User: How does a small helical binder cover a patch of aromatic and aliphatic side chains while also accommodating the lysines and asparagines around it? That is the problem posed by this DUF6922 domain-containing protein from the Microgenomates group.

Target sequence: MANKLPRRFAKYFWDVDPKKIDLVVNDDYVIKRMLDLSETSGIKWLLKRYGVAKIKQVLRHSRGIKRKTAWFWMNVLNLPKEEIKCLRTPYQSTPFGV

Starting minibinder: MSRLERMKALARERVRKFVPDDEEADEFADYIIEILDMVYGDNLEEVLPSLKLENLWEAYKYGKEVQEQ

This is the structural model for those sequences.
């Protein structure tokens, strides 16, 4: 079914029953987890399934994504740092290696 | 040569300007173009000049360091 997580990606969602993941209802959760953990094939699927616009939206507003993942994708998607919630100061949010 | 190969060649030229080791520069340039191609597709040639490859290199380099820890 189009709203179910492909079985090959179930390994990234060990904390839940992957059969209960709904790709529409749980889109934020799926996108964050896949951006943090998946490799090129997972990223390709994510872009096809959700589109760049939705991924940008999630990146801008979501908390709980790793800072290094957010920094990388901010630069890939050419987004201003000020738009990315988890990268905004005043909480000593620093670039990698500083 | 293919569009992807041409985009990689353009990226290599730019990355070599700020990454001292040519092998490392080329490795990153090839890697990042494959990701950018997935995101931008046919628009990549138009968008690539505006992308800050220096920032992507920084994130790539530090991402690799973190993975090794």
């Amino acid at each position: 079914m189009a709203n179910k997580l492909p079985r090959r990606f179930a390994k990234y969602f060990w904390d839940v029953d992957p059969k209960k993941i709904d790709l529409v209802v749980n889109d934020d959760y799926v996108i964050k987890r896949m951006l943090d953990l998946s490799e090129t094939s997972g990223i390709k699927w994510l872009l096809k399934r959700y589109g760049v616009a939705k991924i940008k939206q999630v990146l801008r507003h979501s908390r709980g994504i790793k800072r290094k993942t957010a920094w990388f994708w901010m630069n890939v998607l050419n987004l201003p740092k000020e738009e990315i919630k988890c990268l905004r100061t005043p909480y000593q949010s620093t670039p990698f290696g500083v | 040569m293919s569009r992807l190969e041409r985009m990689k060649a353009l990226a290599r030229e730019r990355v070599r300007k700020f990454v001292p080791d040519d092998e490392e520069a080329d490795e990153f340039a090839d890697y990042i173009i494959e990701i950018l191609d997935m995101v931008y597709g046919d628009n990549l040639e138009e968008v690539l000049p505006s992308l800050k490859l220096e920032n992507l290199w920084e994130a790539y380099k530090y991402g690799k360091e973190v993975q090794e820890q």

Reply: It needs nonpolar surface that fits the patch, with polar groups left near water or a partner. The structures and outcomes here are all computed predictions, with no binding measurements behind them.

At the start, binder helix 2 lays I32, I35 and L36 across target F72, W73 and V76, with M38 against target T40 and K44, and V39 against target L47 and L77. From helix 4, L56 meets target N75 and V76, and A59 meets target W71 and F72. Each step mutates the parent sequence, meaning the best design so far.

User: What does V39A/N55L do, in helices 2 and 4?

Reply: It is predicted to be severely damaging. Binder V39 covers target L47 and L77 in the parent, while N55 only grazes target N75. The mutant cannot be placed reliably, so its contacts are unknown. Alanine may leave the leucines poorly covered, though N55L could contribute.

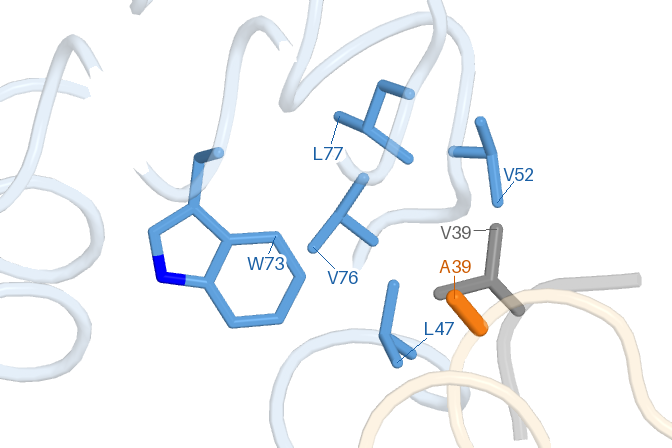
V39A, with the old side chain in gray, the new in orange, and target residues including L47 and L77 in blue. Dashes in these pictures mark polar contacts in a single prediction; the discussion ignores those that don't recur across predictions.

User: And A59G/K64F?

Reply: This pair is predicted to be tolerated, without displacing the parent. Glycine gives up alanine's packing against target W71 and F72, just brushing the latter, while loop position 64 finds no steady partner either way. Helix 2 gains contact with target V52 but loses some with T40 and V76. The methyl at 59 appears dispensable.

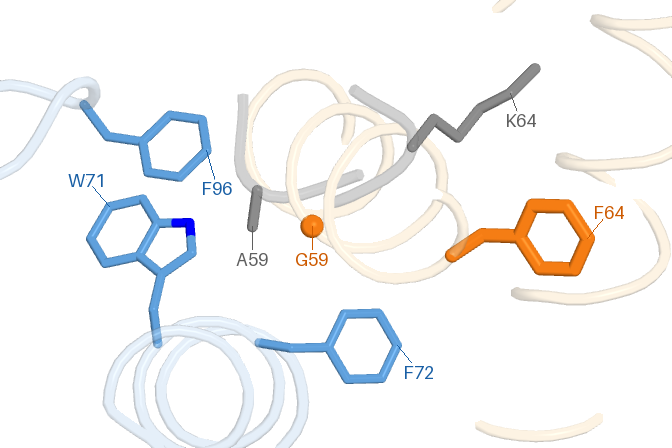
A59G/K64F with target W71, F72 and F96.

User: How about V39Y/L51V/V66I?

Reply: Much weaker binding is predicted, with no dependable bound arrangement. In the parent, loop residue L51 rests against target N78, and V66 has no lasting contact. Tyrosine may be too bulky for valine's place beside the target leucines, but the mutations are not separated.

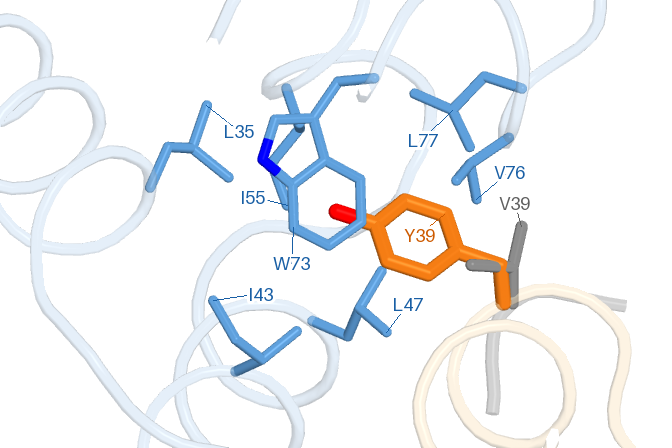
V39Y with target L47, W73, V76 and L77.

User: What happens with M38Y/E58L?

Reply: The design is predicted to bind more weakly. Tyrosine keeps methionine's contact with target K44 and trades T40 for L47, while binder position 58 loses its faint touch on target W71. The binder shifts: its E34 gains a salt bridge to target K44 and its Y60 reaches F72, but I35 leaves target V76. Accommodating a rigid ring may disturb the neighboring packing.

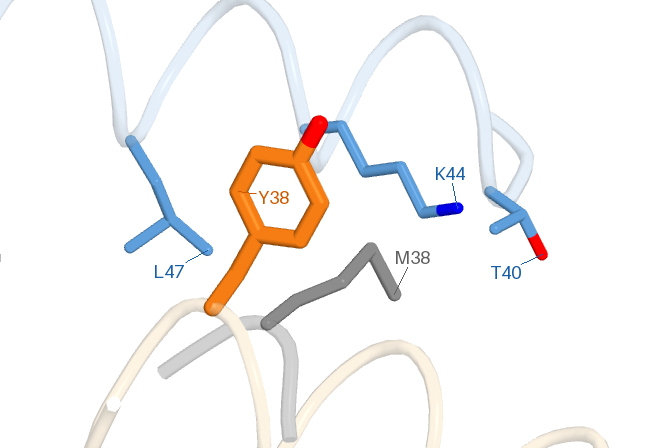
M38Y with target T40, K44 and L47.

User: What about Y31K/V39A, both in helix 2?

Reply: These mutations are predicted to be damaging, and the resulting complex is too uncertain to read. They remove a ring that skims target F72 and shorten the side chain facing target L47 and L77. Lost nonpolar surface is a plausible cause.

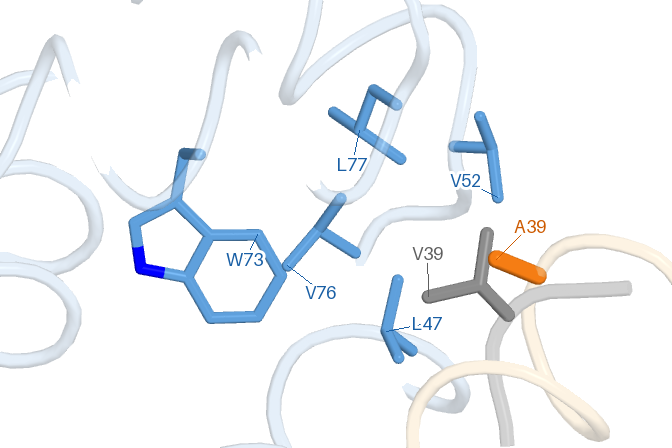
V39A with target L47, V52 and L77.

User: And Y31D/I35L/V39A?

Reply: This step is predicted to be very damaging, again leaving no trustworthy placement. Binder I35 normally nestles among target F72, W73 and V76. Leucine changes its branching, aspartate puts a charge near F72, and alanine shrinks position 39. Any could matter, although V39A is a recurring suspect. The starting design remains the parent.

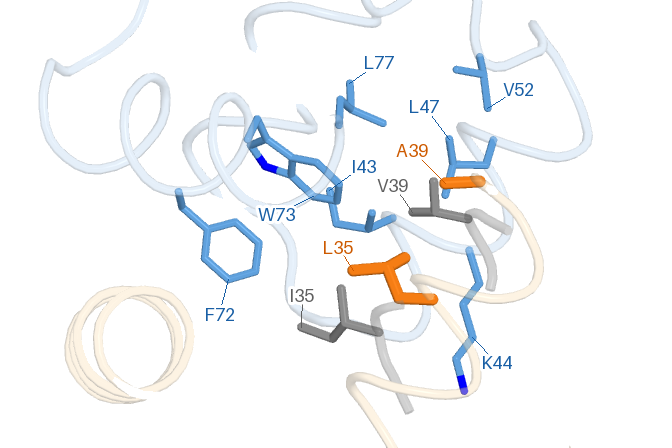
I35L/V39A with target L47, F72, W73 and L77.

User: What does N55A/K64E do?

Reply: It is predicted to be advantageous and becomes the parent sequence. Alanine grazes target N75 just as asparagine does, while E64 comes lightly against target K68, where the old lysine has no steady partner. Binder Y60 gains target F72, and M38 leaves target T40. Alanine may stabilize helix 4, and glutamate may suit the nearby positive charge, but neither effect is isolated.

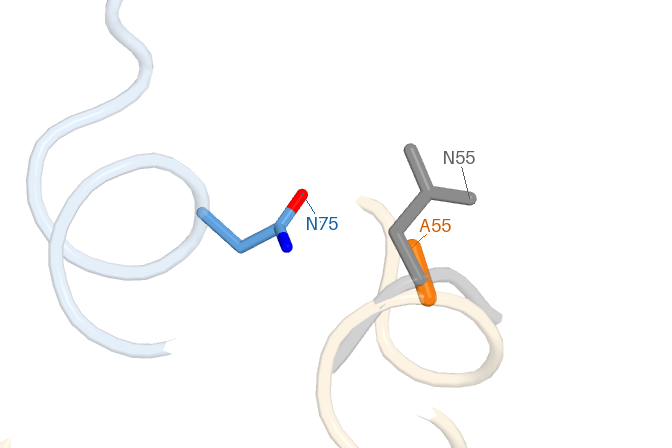
N55A with target N75.

User: From that parent, what about I32F/L51N?

Reply: The mutant is predicted to bind far more weakly. Position 32 moves from target F72 to V76, and binder L36 loses its own hold on V76, although I35 gains target I43. N51 drops leucine's light contact with target N78. The larger ring may crowd its neighbor away from the target valine.

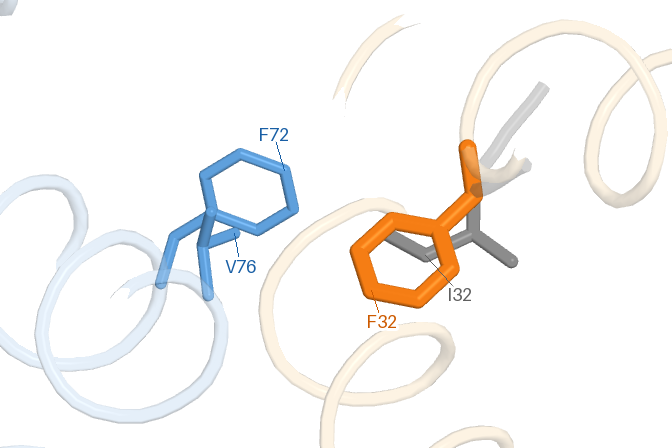
I32F with target F72 and V76.

User: How does I32E/E64A fare?

Reply: It is predicted to be strongly damaging. E32 still lies against target F72, A64 trades a glancing contact with target K68 for packing against W71, and binder M38 gains target I43. Contact alone therefore explains little. A carboxylate against a nonpolar ring probably pays for shedding water, and losing the charge at 64 may add to the cost.

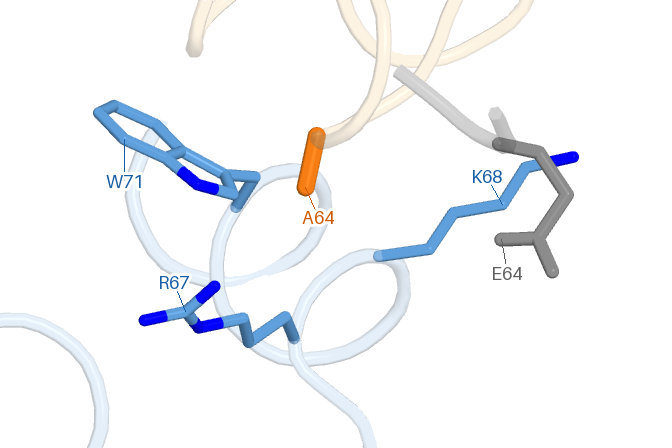
E64A with target R67, K68 and W71, the old binder overlaid on the new pose.

User: And I32L/V39H?

Reply: Here too the prediction is much weaker binding, with no reliable structure for the complex. The parent's I32 and V39 cover target F72 and the L47, V52 and L77 cluster, respectively. A polar imidazole probably suits that cluster poorly, and leucine's different shape may also count.

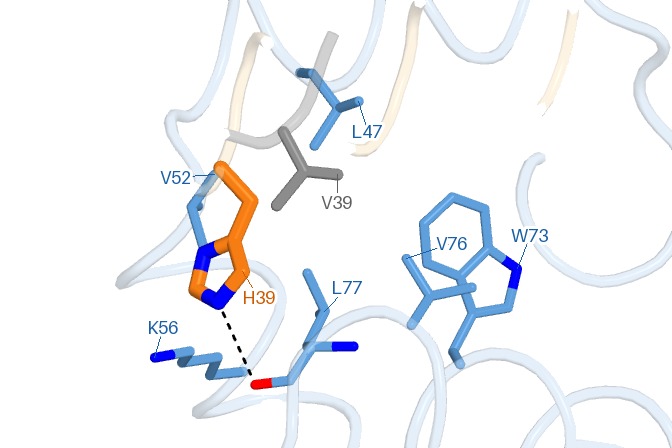
V39H with target L47, V52 and L77.

User: What comes of N43E/L56I?

Reply: Predicted binding is essentially unchanged, so the parent stays. Isoleucine retains leucine's contacts with target F72, N75 and V76, and binder loop position 43 remains unengaged. Position 56 seems to accept either aliphatic shape.

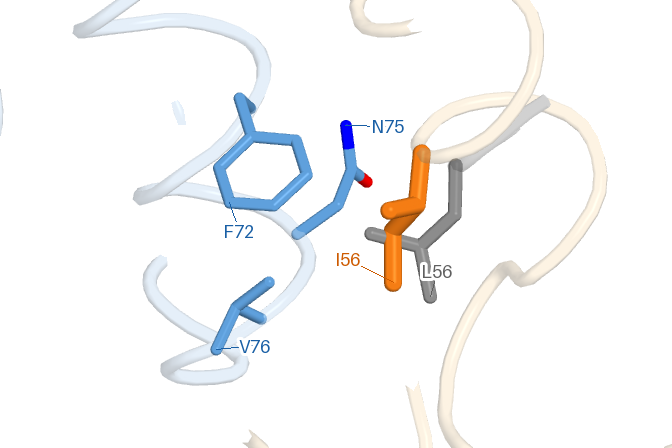
L56I with target F72, N75 and V76.

User: What about D37H/A55N?

Reply: The pair is predicted to be tolerated and is not carried forward. Position 37 in helix 2 has no steady partner before or after. The restored asparagine brushes target W71 as well as N75. This hints that the earlier gain owes more to K64E than to N55A, though D37H clouds the comparison.

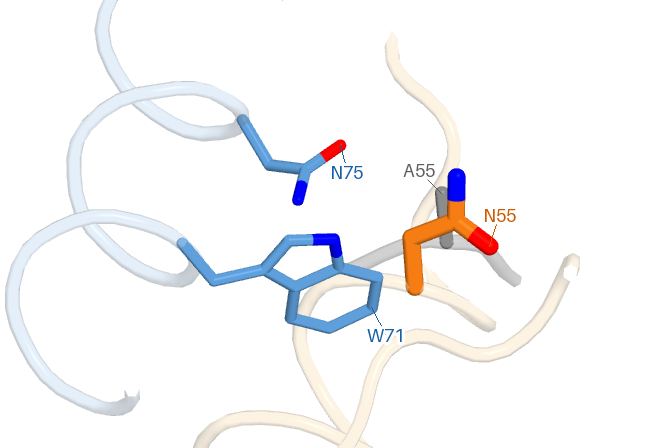
A55N with target W71 and N75.

User: And I35T/A55S?

Reply: This version is predicted to bind more weakly. Isoleucine spans target F72, W73 and V76, whereas threonine keeps only W73. Serine stays at the fringe, near target W71 and N75, and binder M38 gains target I43. The smaller, more polar residue at 35 is the likelier cause, since it covers less of the hydrophobic center.

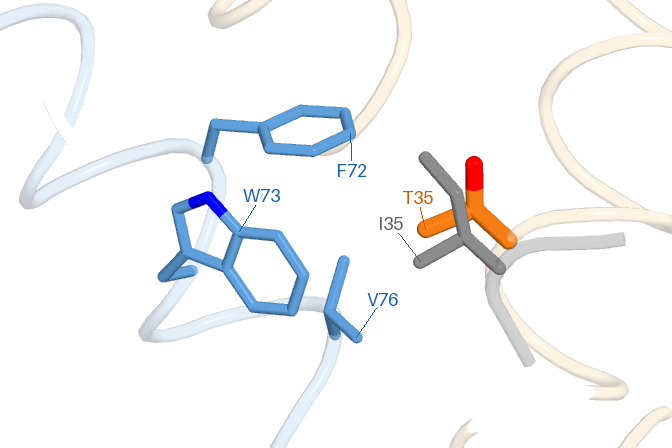
I35T with target F72, W73 and V76.

User: What does M38A/E65N do?

Reply: Tighter binding is predicted, and both mutations join the parent sequence. Methionine presses against target K44 and L47, which alanine hardly reaches, and loop position 65 makes no steady contact in either form. The contacts do not explain the gain; perhaps a short side chain lets helix 2 settle more easily.

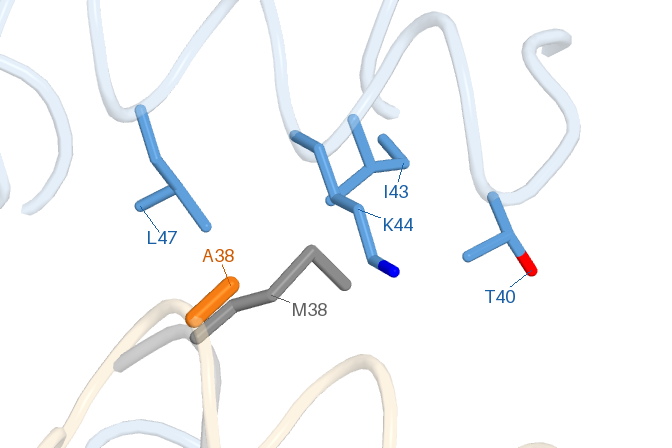
M38A with target T40, I43, K44 and L47.

User: How about K8R/A59G/Y60S?

Reply: This combination is predicted to be advantageous and becomes the parent. Position 8 in helix 1 stays out of contact. Glycine loosens the packing against target W71 and F72, while S60 keeps tyrosine's contact with F72 and adds a backbone hydrogen bond to target K68. Binder Y31 and E34 now meet target T40, with E34 hydrogen bonding to it. Smaller residues around the end of helix 4 may allow closer seating, though no single mutation can take credit.

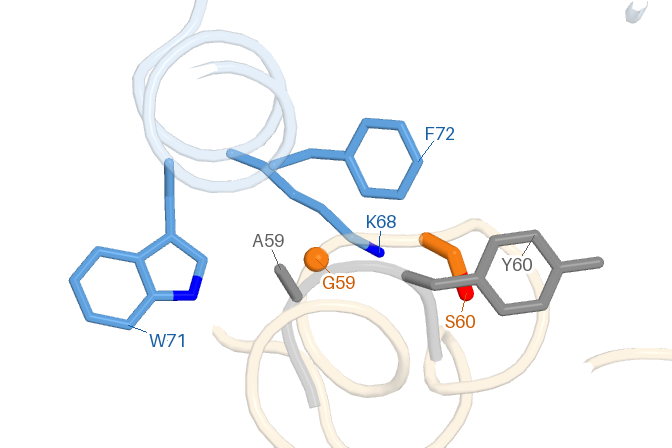
A59G/Y60S with target K68, W71 and F72.

User: What happens with A55L/G59L?

Reply: It is predicted to be damaging. In this parent, A55 lies against target W71 and makes a backbone hydrogen bond to it; L55 merely skims target N75. L59 does engage target W71 and F72, but binder I35 loses F72 and V76, and L36 also loses V76. Bulk on helix 4 may lever helix 2 away.

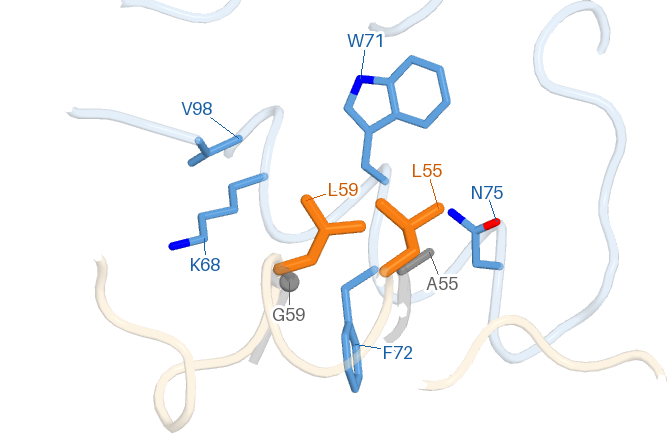
A55L/G59L with target K68, W71, F72 and N75.

User: And G59S/Q67V?

Reply: These are predicted to be tolerated, leaving the parent in place. Serine sits more fully against target W71 and F72 than glycine does, while binder A55 loses its packing and hydrogen bond with W71. Those changes may cancel. Loop position 67 has no steady partner either way.

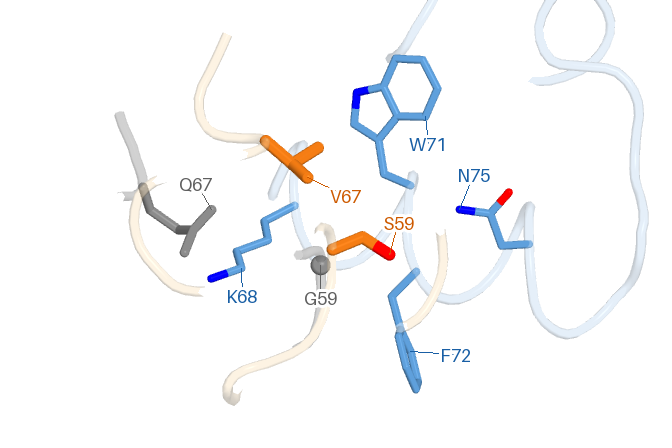
G59S/Q67V with target K68, W71, F72 and N75.

User: What about Y31F/E34Q/L51F?

Reply: The design is predicted to bind much more weakly. Position 31 moves from target T40 to F72, and position 51 from target N78 to V76. Q34 still touches target T40 but loses the hydrogen bond there, and a hydrogen bond replaces the salt bridge to target K44. Binder I35 also loses target F72, and A55 its bond to W71. Both the diminished polar pairing and the new ring at 51 could be responsible.

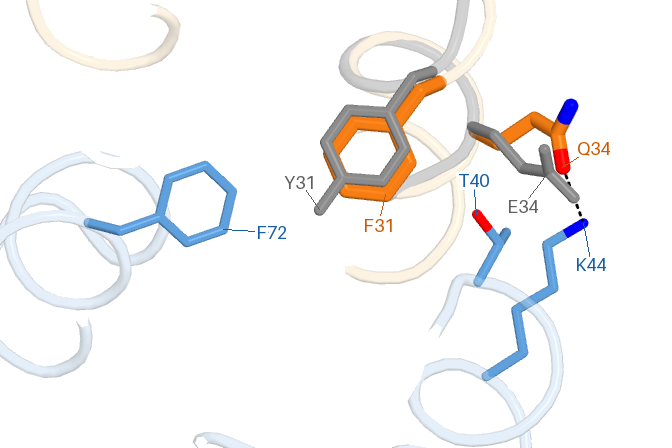
Y31F/E34Q with target T40, K44 and F72.

User: Which design is best overall?

Reply: The one carrying K8R/M38A/N55A/A59G/Y60S/K64E/E65N. It is predicted to bind far more tightly than the start, with a confidently modelled interface.

Final sequence: MSRLERMRALARERVRKFVPDDEEADEFADYIIEILDAVYGDNLEEVLPSLKLEALWEGSKYGENVQEQ

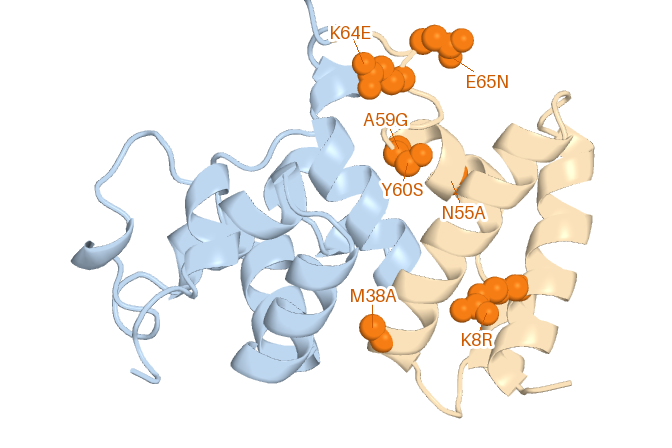
The final complex, with the target in pale blue, the binder in pale orange, and side chains that differ from the start as orange spheres.

User: What does this target want from a binder?

Reply: The predictions favor an aliphatic core: binder I32, I35 and L36 over target F72, W73 and V76, V39 against target L47, and leucine or isoleucine at 56 against target F72, N75 and V76.

Around that core, they favor polar partners. Binder E34 pairs with target T40 and K44, while A55 and S60 make backbone hydrogen bonds to target W71 and K68. Binder Y31 and L51 rest against target T40 and N78, and binder Y40, never varied, bonds to the backbone of target V76. Small residues appear to suit binder positions 38, 59 and 60, and glutamate may help at 64.

The predictions disfavor designs with charge or an aromatic ring at 32, threonine at 35, a smaller or ring-bearing replacement for V39, or leucines at both 55 and 59. Because the mutations come in combinations, each of these preferences remains an inference.